The binder, a nanobody, covers a mostly helical surface of a PqqD family protein, along with a short strand and neighboring loops. All structures and binding outcomes here are computer predictions, not measurements.

Target sequence: MKIKKGFILKSVSDKFIVVPVGEEAVNFNGLMTLNKSGKLLFEALQQESTIESLTELVMEKYEIDQRTAKLDVESFVKKLKDKQIIE

Starting nanobody: QVQLVESGGGSVQAGGSLRLSCAASGTTLIDYATGWFRQAPGKEREGVAALNDGGGTAYYADSVKGRFTVSLDNAKNTVYLQMNSLKPEDTALYYCAAAEFPVLLGLASDEFNYWGQGTQVTVSA

Here is the predicted structure of the unmutated complex.
């Protein structure tokens, strides 16, 4: 899974905003604000990724057990899938 | 549009208990990560507890583990912080915070996008 072309991440003050561009700008309503965790995962999803690879990335950065990290990564990915931002 | 209103603060003697409430409007908290932060005079704001969306994982600062419990009441759209065995060093202004996405990177302020006004907790020796 990977972020669709047409979505870019912008930093505005202390916020991280996903901005649709090109064809996605016509179809996507509103802005999506990410937290620090969301920024990390969104940037990783610029490349082909799996739940396992994203979970490993989180565990590399923070002292968190695999089960906990996997559940929260799955929740993040589901939110992006529901917004049709990943393929 | 997300608004968070804390309540339940007050004064208590050491060893006592308090329950803080954070009622939300403009969103449904079960779809959000929520957190509690505190700031004592002259100190930086520190994360106390967090609860990820869907009644998911709870996180606690080492200083409050075993004493504080975070929970969500979906019916009231309210998150709680139950504080037991309170100590004078727990004295602070307590803030509720929320984010649309899970907290994976610790109890850091920049994990949260929405903030309440705070409720004062004072623990006397």
């Amino acid at each position: 899974m990977k972020i669709k072309k047409g979505f870019i991440l912008k930093s505005v003050s202390d916020k991280f905003i996903v901005v649709p561009v090109g064809e996605e700008a016509v179809n996507f309503n509103g802005l999506m604000t990410l937290n620090k965790s969301g920024k990390l995962l969104f940037e990783a999803l610029q490349q082909e990724s799996t739940i396992e690879s994203l979970t490993e990335l989180v565990m590399e950065k923070y002292e968190i057990d695999q089960r906990t990290a996997k559940l929260d990564v799955e929740s993040f990915v589901k939110k992006l899938k529901d917004k049709q931002i990943i393929e | 549009q997300v608004q968070l209103v804390e309540s339940g603060g007050g004064s208590v003697q050491a060893g006592g208990s308090l329950r803080l409430s954070c009622a939300a409007s403009g969103t449904t908290l079960i779809d959000y990560a929520t957190g509690w932060f505190r700031q004592a005079p002259g100190k930086e704001r520190e994360g106390v507890a967090a609860l990820n969306d869907g009644g998911g994982t709870a996180y606690y600062a080492d200083s409050v583990k075993g004493r504080f419990t975070v929970s969500l009441d979906n019916a009231k759209n309210t998150v709680y912080l139950q504080m037991n065995s309170l100590k004078p060093e727990d004295t602070a202004l307590y803030y509720c915070a929320a984010a649309e996405f899970p907290v994976l990177l610790g109890l850091a302020s920049d994990e949260f996008n929405y903030w309440g006004q705070g409720t004062q907790v004072t623990v006397s020796a």

Numbering is sequential along each chain, with no antibody scheme. At the start, binder CDR3 lies across target residues M32 to L41 and reaches F76 and K79, while CDR2 sits near target T68 and D72. Substitutions are always in the binder, and each mutant is compared with the parent sequence, the best design up to that point.

F101Q with P102S ranks far lower than the starting design. In the parent, these CDR3 neighbors rest against target F76 and K79, with F101 also covering target M32 and L34. The mutant cannot be placed reliably. Polar side chains probably suit this largely nonpolar patch poorly, though the two effects cannot be separated.

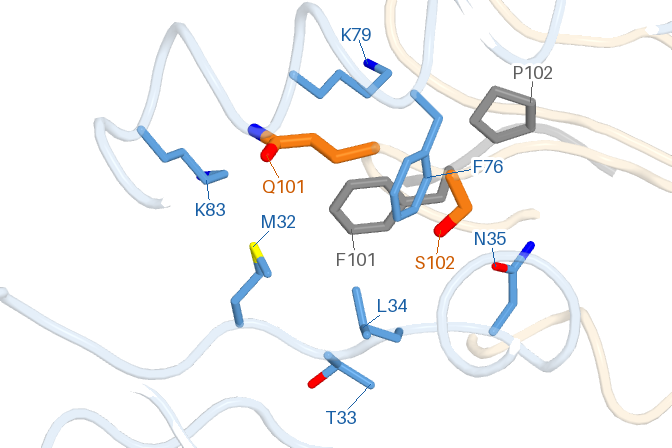
F101Q and P102S overlaid on the parent pose near target M32, L34, F76 and K79, with old side chains gray, new ones orange and target residues blue. Dashes in these pictures mark polar contacts in a single prediction; the description keeps to bonds found in a majority of the models.

F101N with L104G also ranks far lower, and no dependable pose emerges. Besides the aromatic ring, it removes the CDR3 leucine that nestles among target S37, L41, V58 and D72, so lost hydrophobic packing is a likely cause.

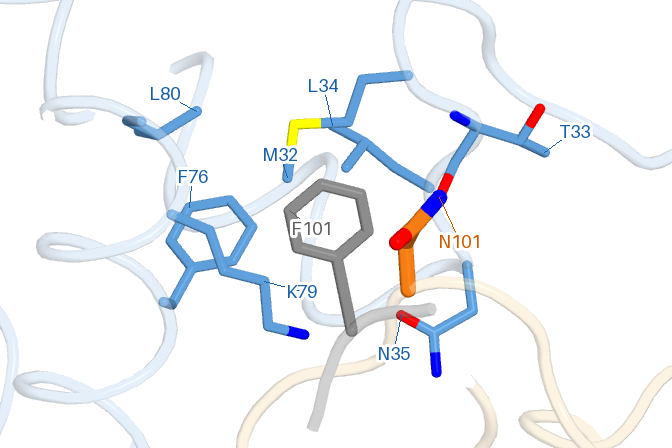
F101N beside target M32, L34, F76 and K79.

L105G ranks higher. The CDR3 leucine lies against target K36, S37, L40 and Y62, whereas glycine only grazes Y62. Elsewhere, binder F101 gains target L80, and binder E100 trades its salt bridge with target K83 for a hydrogen bond to the T33 backbone. A small, flexible residue may let the loop settle better. This mutant becomes the parent sequence.

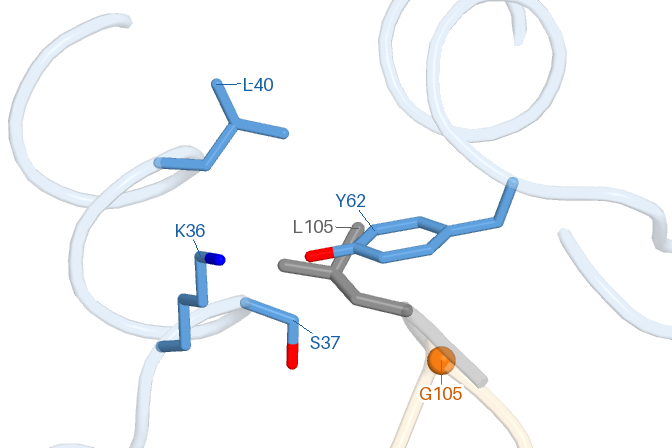
L105G with target K36, S37, L40 and Y62.

T57Y, in CDR2, ranks lower. Threonine touches target T68 and hydrogen bonds to D72; tyrosine still bonds to D72 but leans on L71. Binder D53 loses its salt bridge to target K79, suggesting that the larger ring disturbs its neighbors.

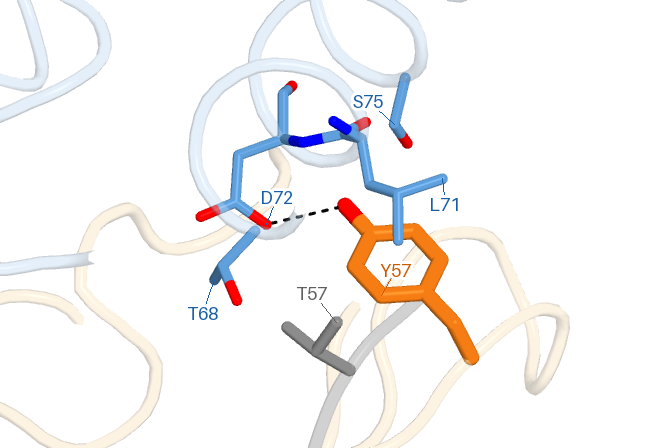
T57Y near target T68, L71, D72 and S75.

Combining L104Y and E111D gives a much lower rank. Tyrosine keeps the leucine's packing partners and adds target I64, but loses the backbone hydrogen bond to S37. The shorter acid at CDR3 position 111 still hydrogen bonds around target N35 and S37, yet no longer packs against S37. Either change in size could spoil the fit.

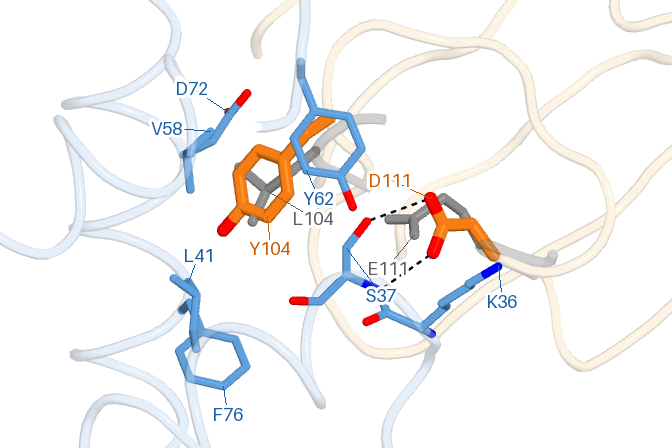
L104Y and E111D among target S37, L41, V58 and Y62.

F101D with D110E ranks far lower, leaving the pose uncertain. Glutamate preserves the charge that binder D110 uses to pair with target K36, while aspartate puts a charge where F101 meets nonpolar side chains. The latter seems the harsher change, but this pair does not isolate it.

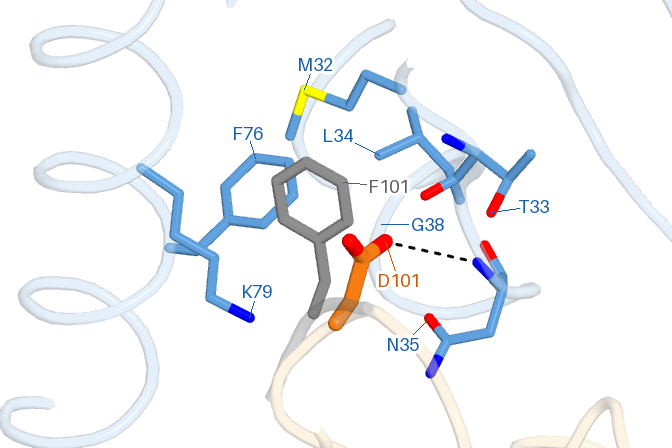
F101D near target M32, L34, F76 and K79.

The E100I, F101Y mutant ranks far lower too. Isoleucine replaces the hydrogen bond to the target T33 backbone with packing along T33 to N35. Tyrosine bonds to the backbone of target S75 and F76 but lets go of T33, L34 and L80. The pose shifts and CDR2 loses hydrogen bonds, which the new contacts apparently fail to offset.

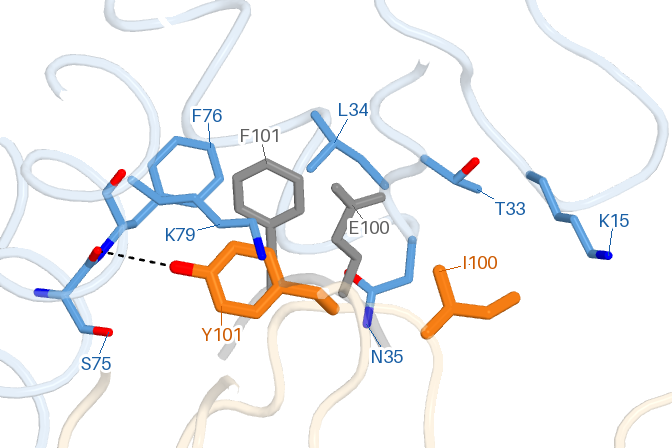
E100I and F101Y with target T33, L34, S75 and F76.

A58T with A108R ranks higher, and both are carried forward. Neither alanine has a stable target contact, nor does the new CDR2 threonine. The CDR3 arginine, however, lies against target Y62, and binder T57 adds packing with target L71 and D72. Arginine pairs well with aromatic rings, a plausible source of the gain, although T58 may help indirectly.

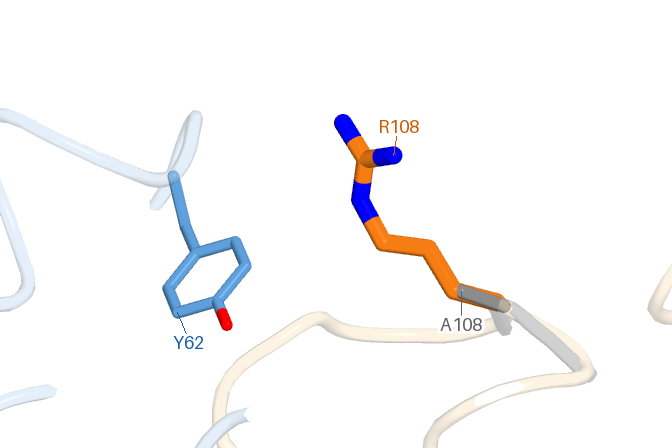
A108R beside target Y62.

F101V with N113S ranks lower than this new parent sequence. Valine still meets target L34, F76 and K79 but no longer reaches M32, T33 or L80. In CDR3, serine gives up the asparagine's packing against target T33 and only brushes K15. Both smaller side chains cover less of the strand.

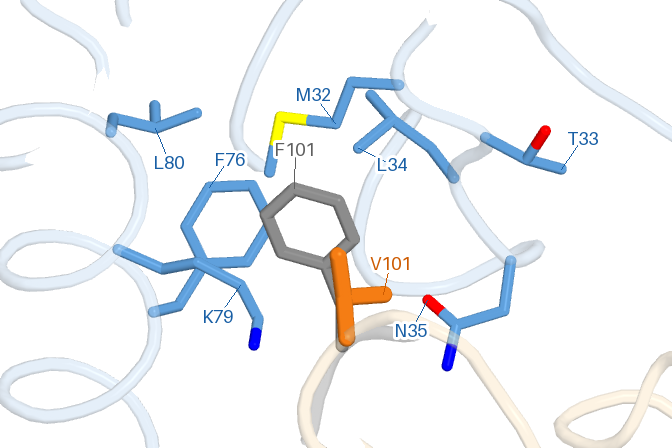
F101V among target M32, L34, F76 and L80.

Y59Q paired with Y114T ranks lower. The CDR2 tyrosine touches target T68 and hydrogen bonds to D72, while glutamine merely skims I64. Position 114 loses its faint contact with target T33, and binder E100 and F101 also stop packing there. Either site could account for the drop.

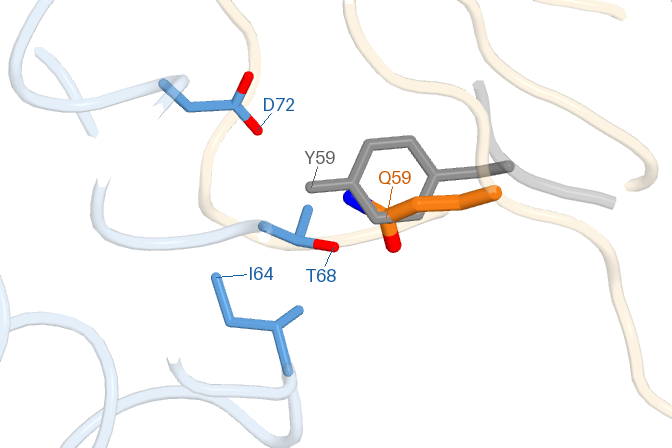
Y59Q near target I64, T68 and D72.

E111H alone ranks far lower. Glutamate hydrogen bonds to both the side chain and backbone of target S37. Histidine keeps the backbone bond to target N35 and rests against K36 and Y62, but leaves S37 behind. A carboxylate with glutamate's reach appears well matched to the hydrogen bond donors at this helix start.

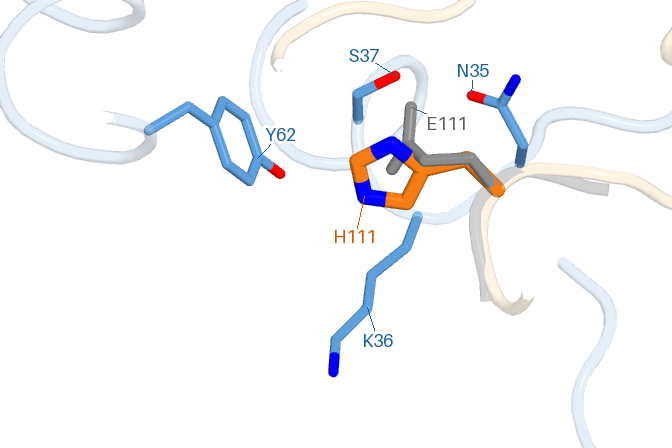
E111H with target N35, K36, S37 and Y62.

On its own, N113S ranks lower. The asparagine's packing against target T33 dwindles to a light touch, suggesting that this modest contact matters. The earlier drop with F101V and N113S therefore cannot be assigned to valine alone.

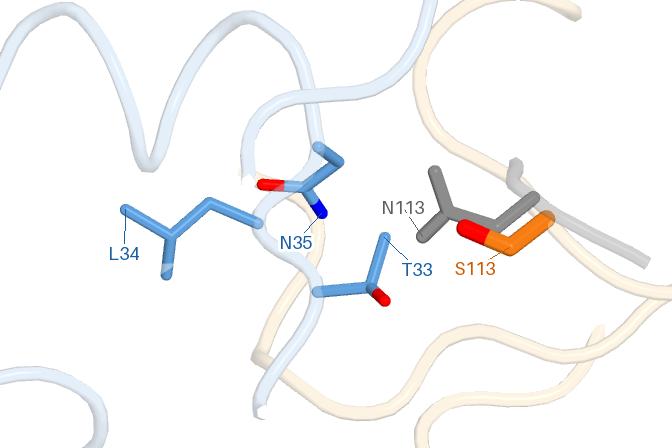
N113S beside target T33, L34 and N35.

G105L with N113L ranks far lower. Where glycine hardly meets the target, L105 presses against S37, V58, Y62 and I64. L113 leaves target T33 for K15 and N35, and binder E100 loses its bond to the T33 backbone. The added bulk seems to rearrange the loop at the expense of existing contacts.

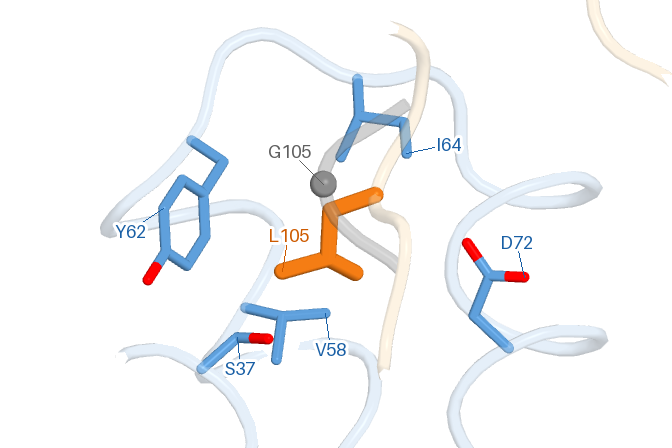
G105L near target S37, V58, Y62 and I64, with the parent overlaid on the mutant pose.

G105L with N113D ranks lower. This time leucine sits against target D72, and aspartate, having lost T33, only grazes target K15 and N35. Binder N52 and D53 lose their hydrogen bonds to target D72 and S75, so the disturbance extends into CDR2.

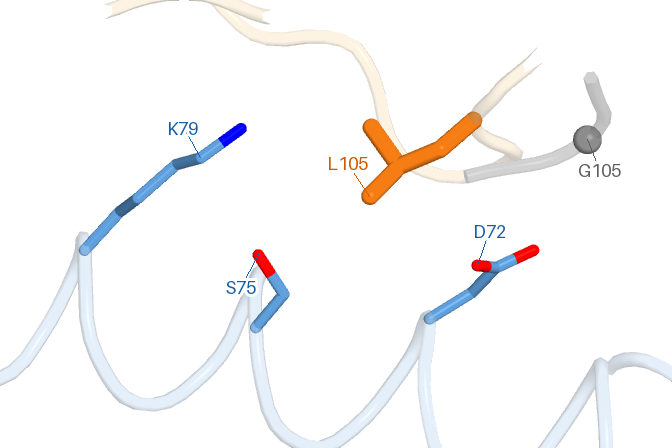
G105L near target D72, S75 and K79, with the parent superimposed on the mutant pose.

G105L by itself also ranks lower. The restored leucine packs against target Y62 while binder R108 loses that contact, as though they compete. Competition cannot be the whole explanation, since glycine is also preferred when position 108 is alanine.

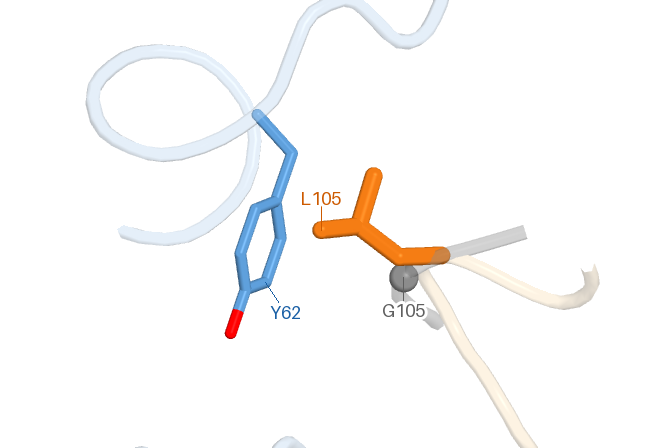
G105L beside target Y62.

D31L with P102G ranks far lower and yields no trustworthy pose. In the parent, CDR1 residue D31 makes a backbone hydrogen bond to target K79, and P102 fits against target S75, F76 and K79. Glycine removes both the proline's packing surface and its rigidity, a likely cost, though D31L may contribute.

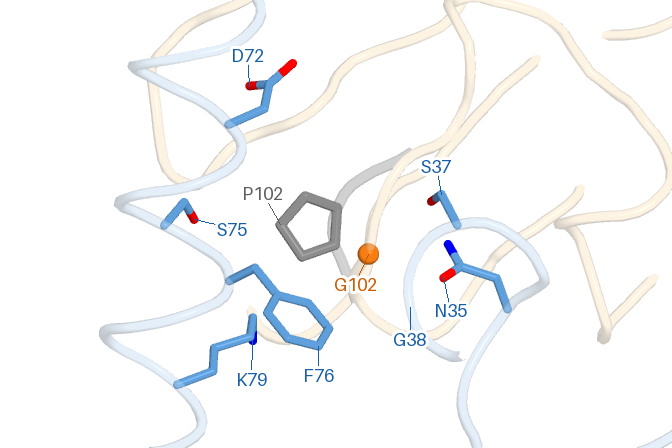
P102G overlaid on the parent pose, with target N35, S75, F76 and K79.

G56R with L104M ranks higher and becomes the parent sequence. Glycine has no lasting contact, whereas the CDR2 arginine lies along target L71 and forms a salt bridge with E74. Flexible methionine keeps the leucine's packing partners and adds target Y62, without the backbone bond to S37. Either gain may outweigh a change at binder D53, which loses its salt bridge to target K79 and sits near the like-charged D72.

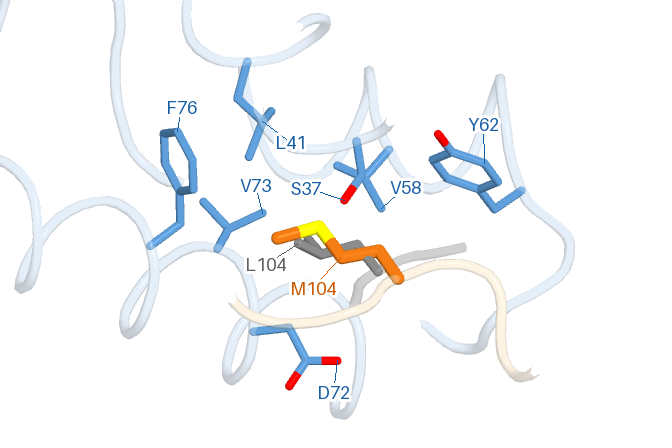
L104M among target L41, V58, Y62 and V73.

G105L with Y114K ranks far lower. Leucine turns glycine's glancing contacts into packing against target S37, V58, Y62 and I64, while neither residue at 114 holds a target contact. Binder E100 and F101 lose hydrogen bonds to target T33 and N35, again suggesting a loop pulled out of position.

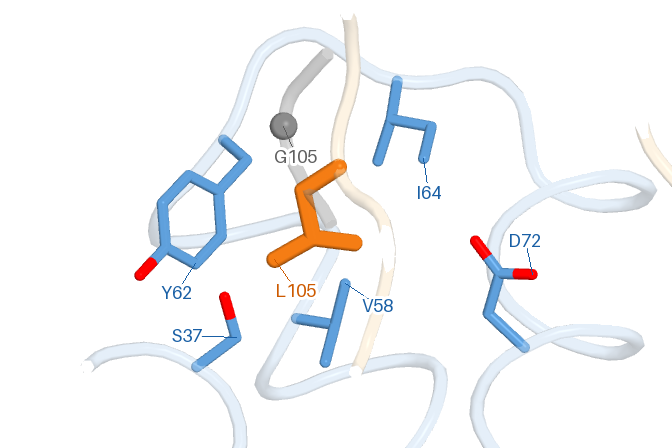
G105L with target S37, V58, Y62 and I64.

D31R with E100V ranks lower. Position 31 keeps its backbone hydrogen bond to target K79 despite the charge reversal. Valine, only lightly touching target T33 and K79, cannot reproduce the glutamate's hydrogen bonds to T33. That loss is a plausible cause, but so is placing arginine near a lysine.

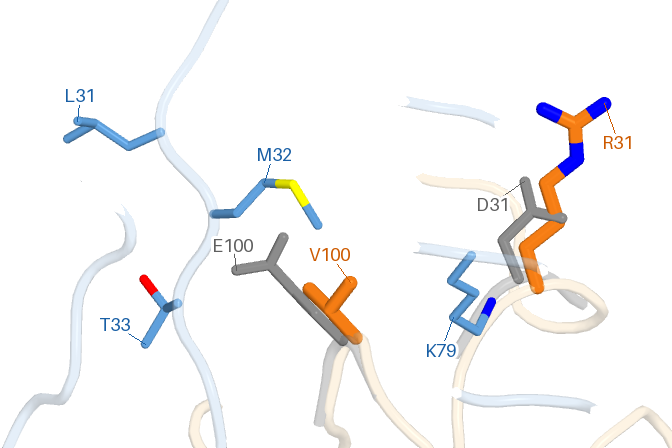
D31R and E100V near target L31, M32, T33 and K79.

The best design carries G56R, A58T, L104M, L105G and A108R. It ranks far higher than the start, and its interface is predicted with confidence.

Final nanobody: QVQLVESGGGSVQAGGSLRLSCAASGTTLIDYATGWFRQAPGKEREGVAALNDGGRTTYYADSVKGRFTVSLDNAKNTVYLQMNSLKPEDTALYYCAAAEFPVMGGLRSDEFNYWGQGTQVTVSA

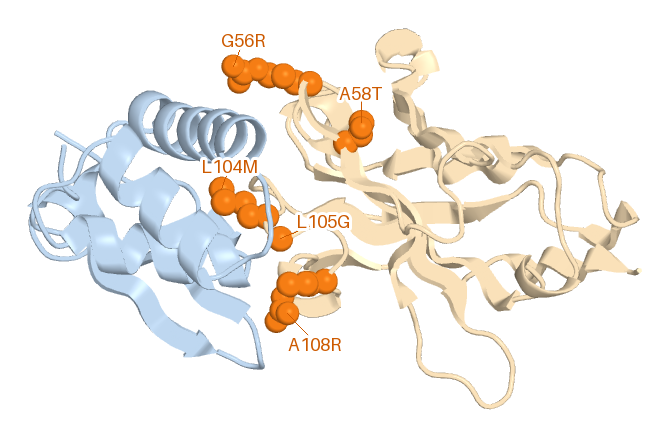
The final complex, with the target pale blue, the binder pale orange and side chains that differ from the start as orange spheres.

Against this target, the predictions favor a nonpolar CDR3 core: phenylalanine at 101 across target M32, L34, F76 and L80, proline at 102 against S75, F76 and K79, and methionine or leucine at 104 among L41, V58 and V73. Polar side chains border that core. Binder E111 bonds to target S37, D110 pairs with target K36, and E100 and N113 hold target T33. In CDR2, N52, T57 and Y59 hydrogen bond to target D72. Arginines at 56 and 108, reaching target E74 and Y62 respectively, belong to favored mutants, although each arrives with a second substitution.

Single substitutions give the clearest preferences: keep glycine at 105, glutamate at 111, asparagine at 113 and threonine at 57. Paired substitutions argue less directly against replacing F101, P102 or Y59, putting glycine or tyrosine at 104, or making position 100 nonpolar. Above all, the predictions disfavor bulk that gains contacts of its own while displacing those around it.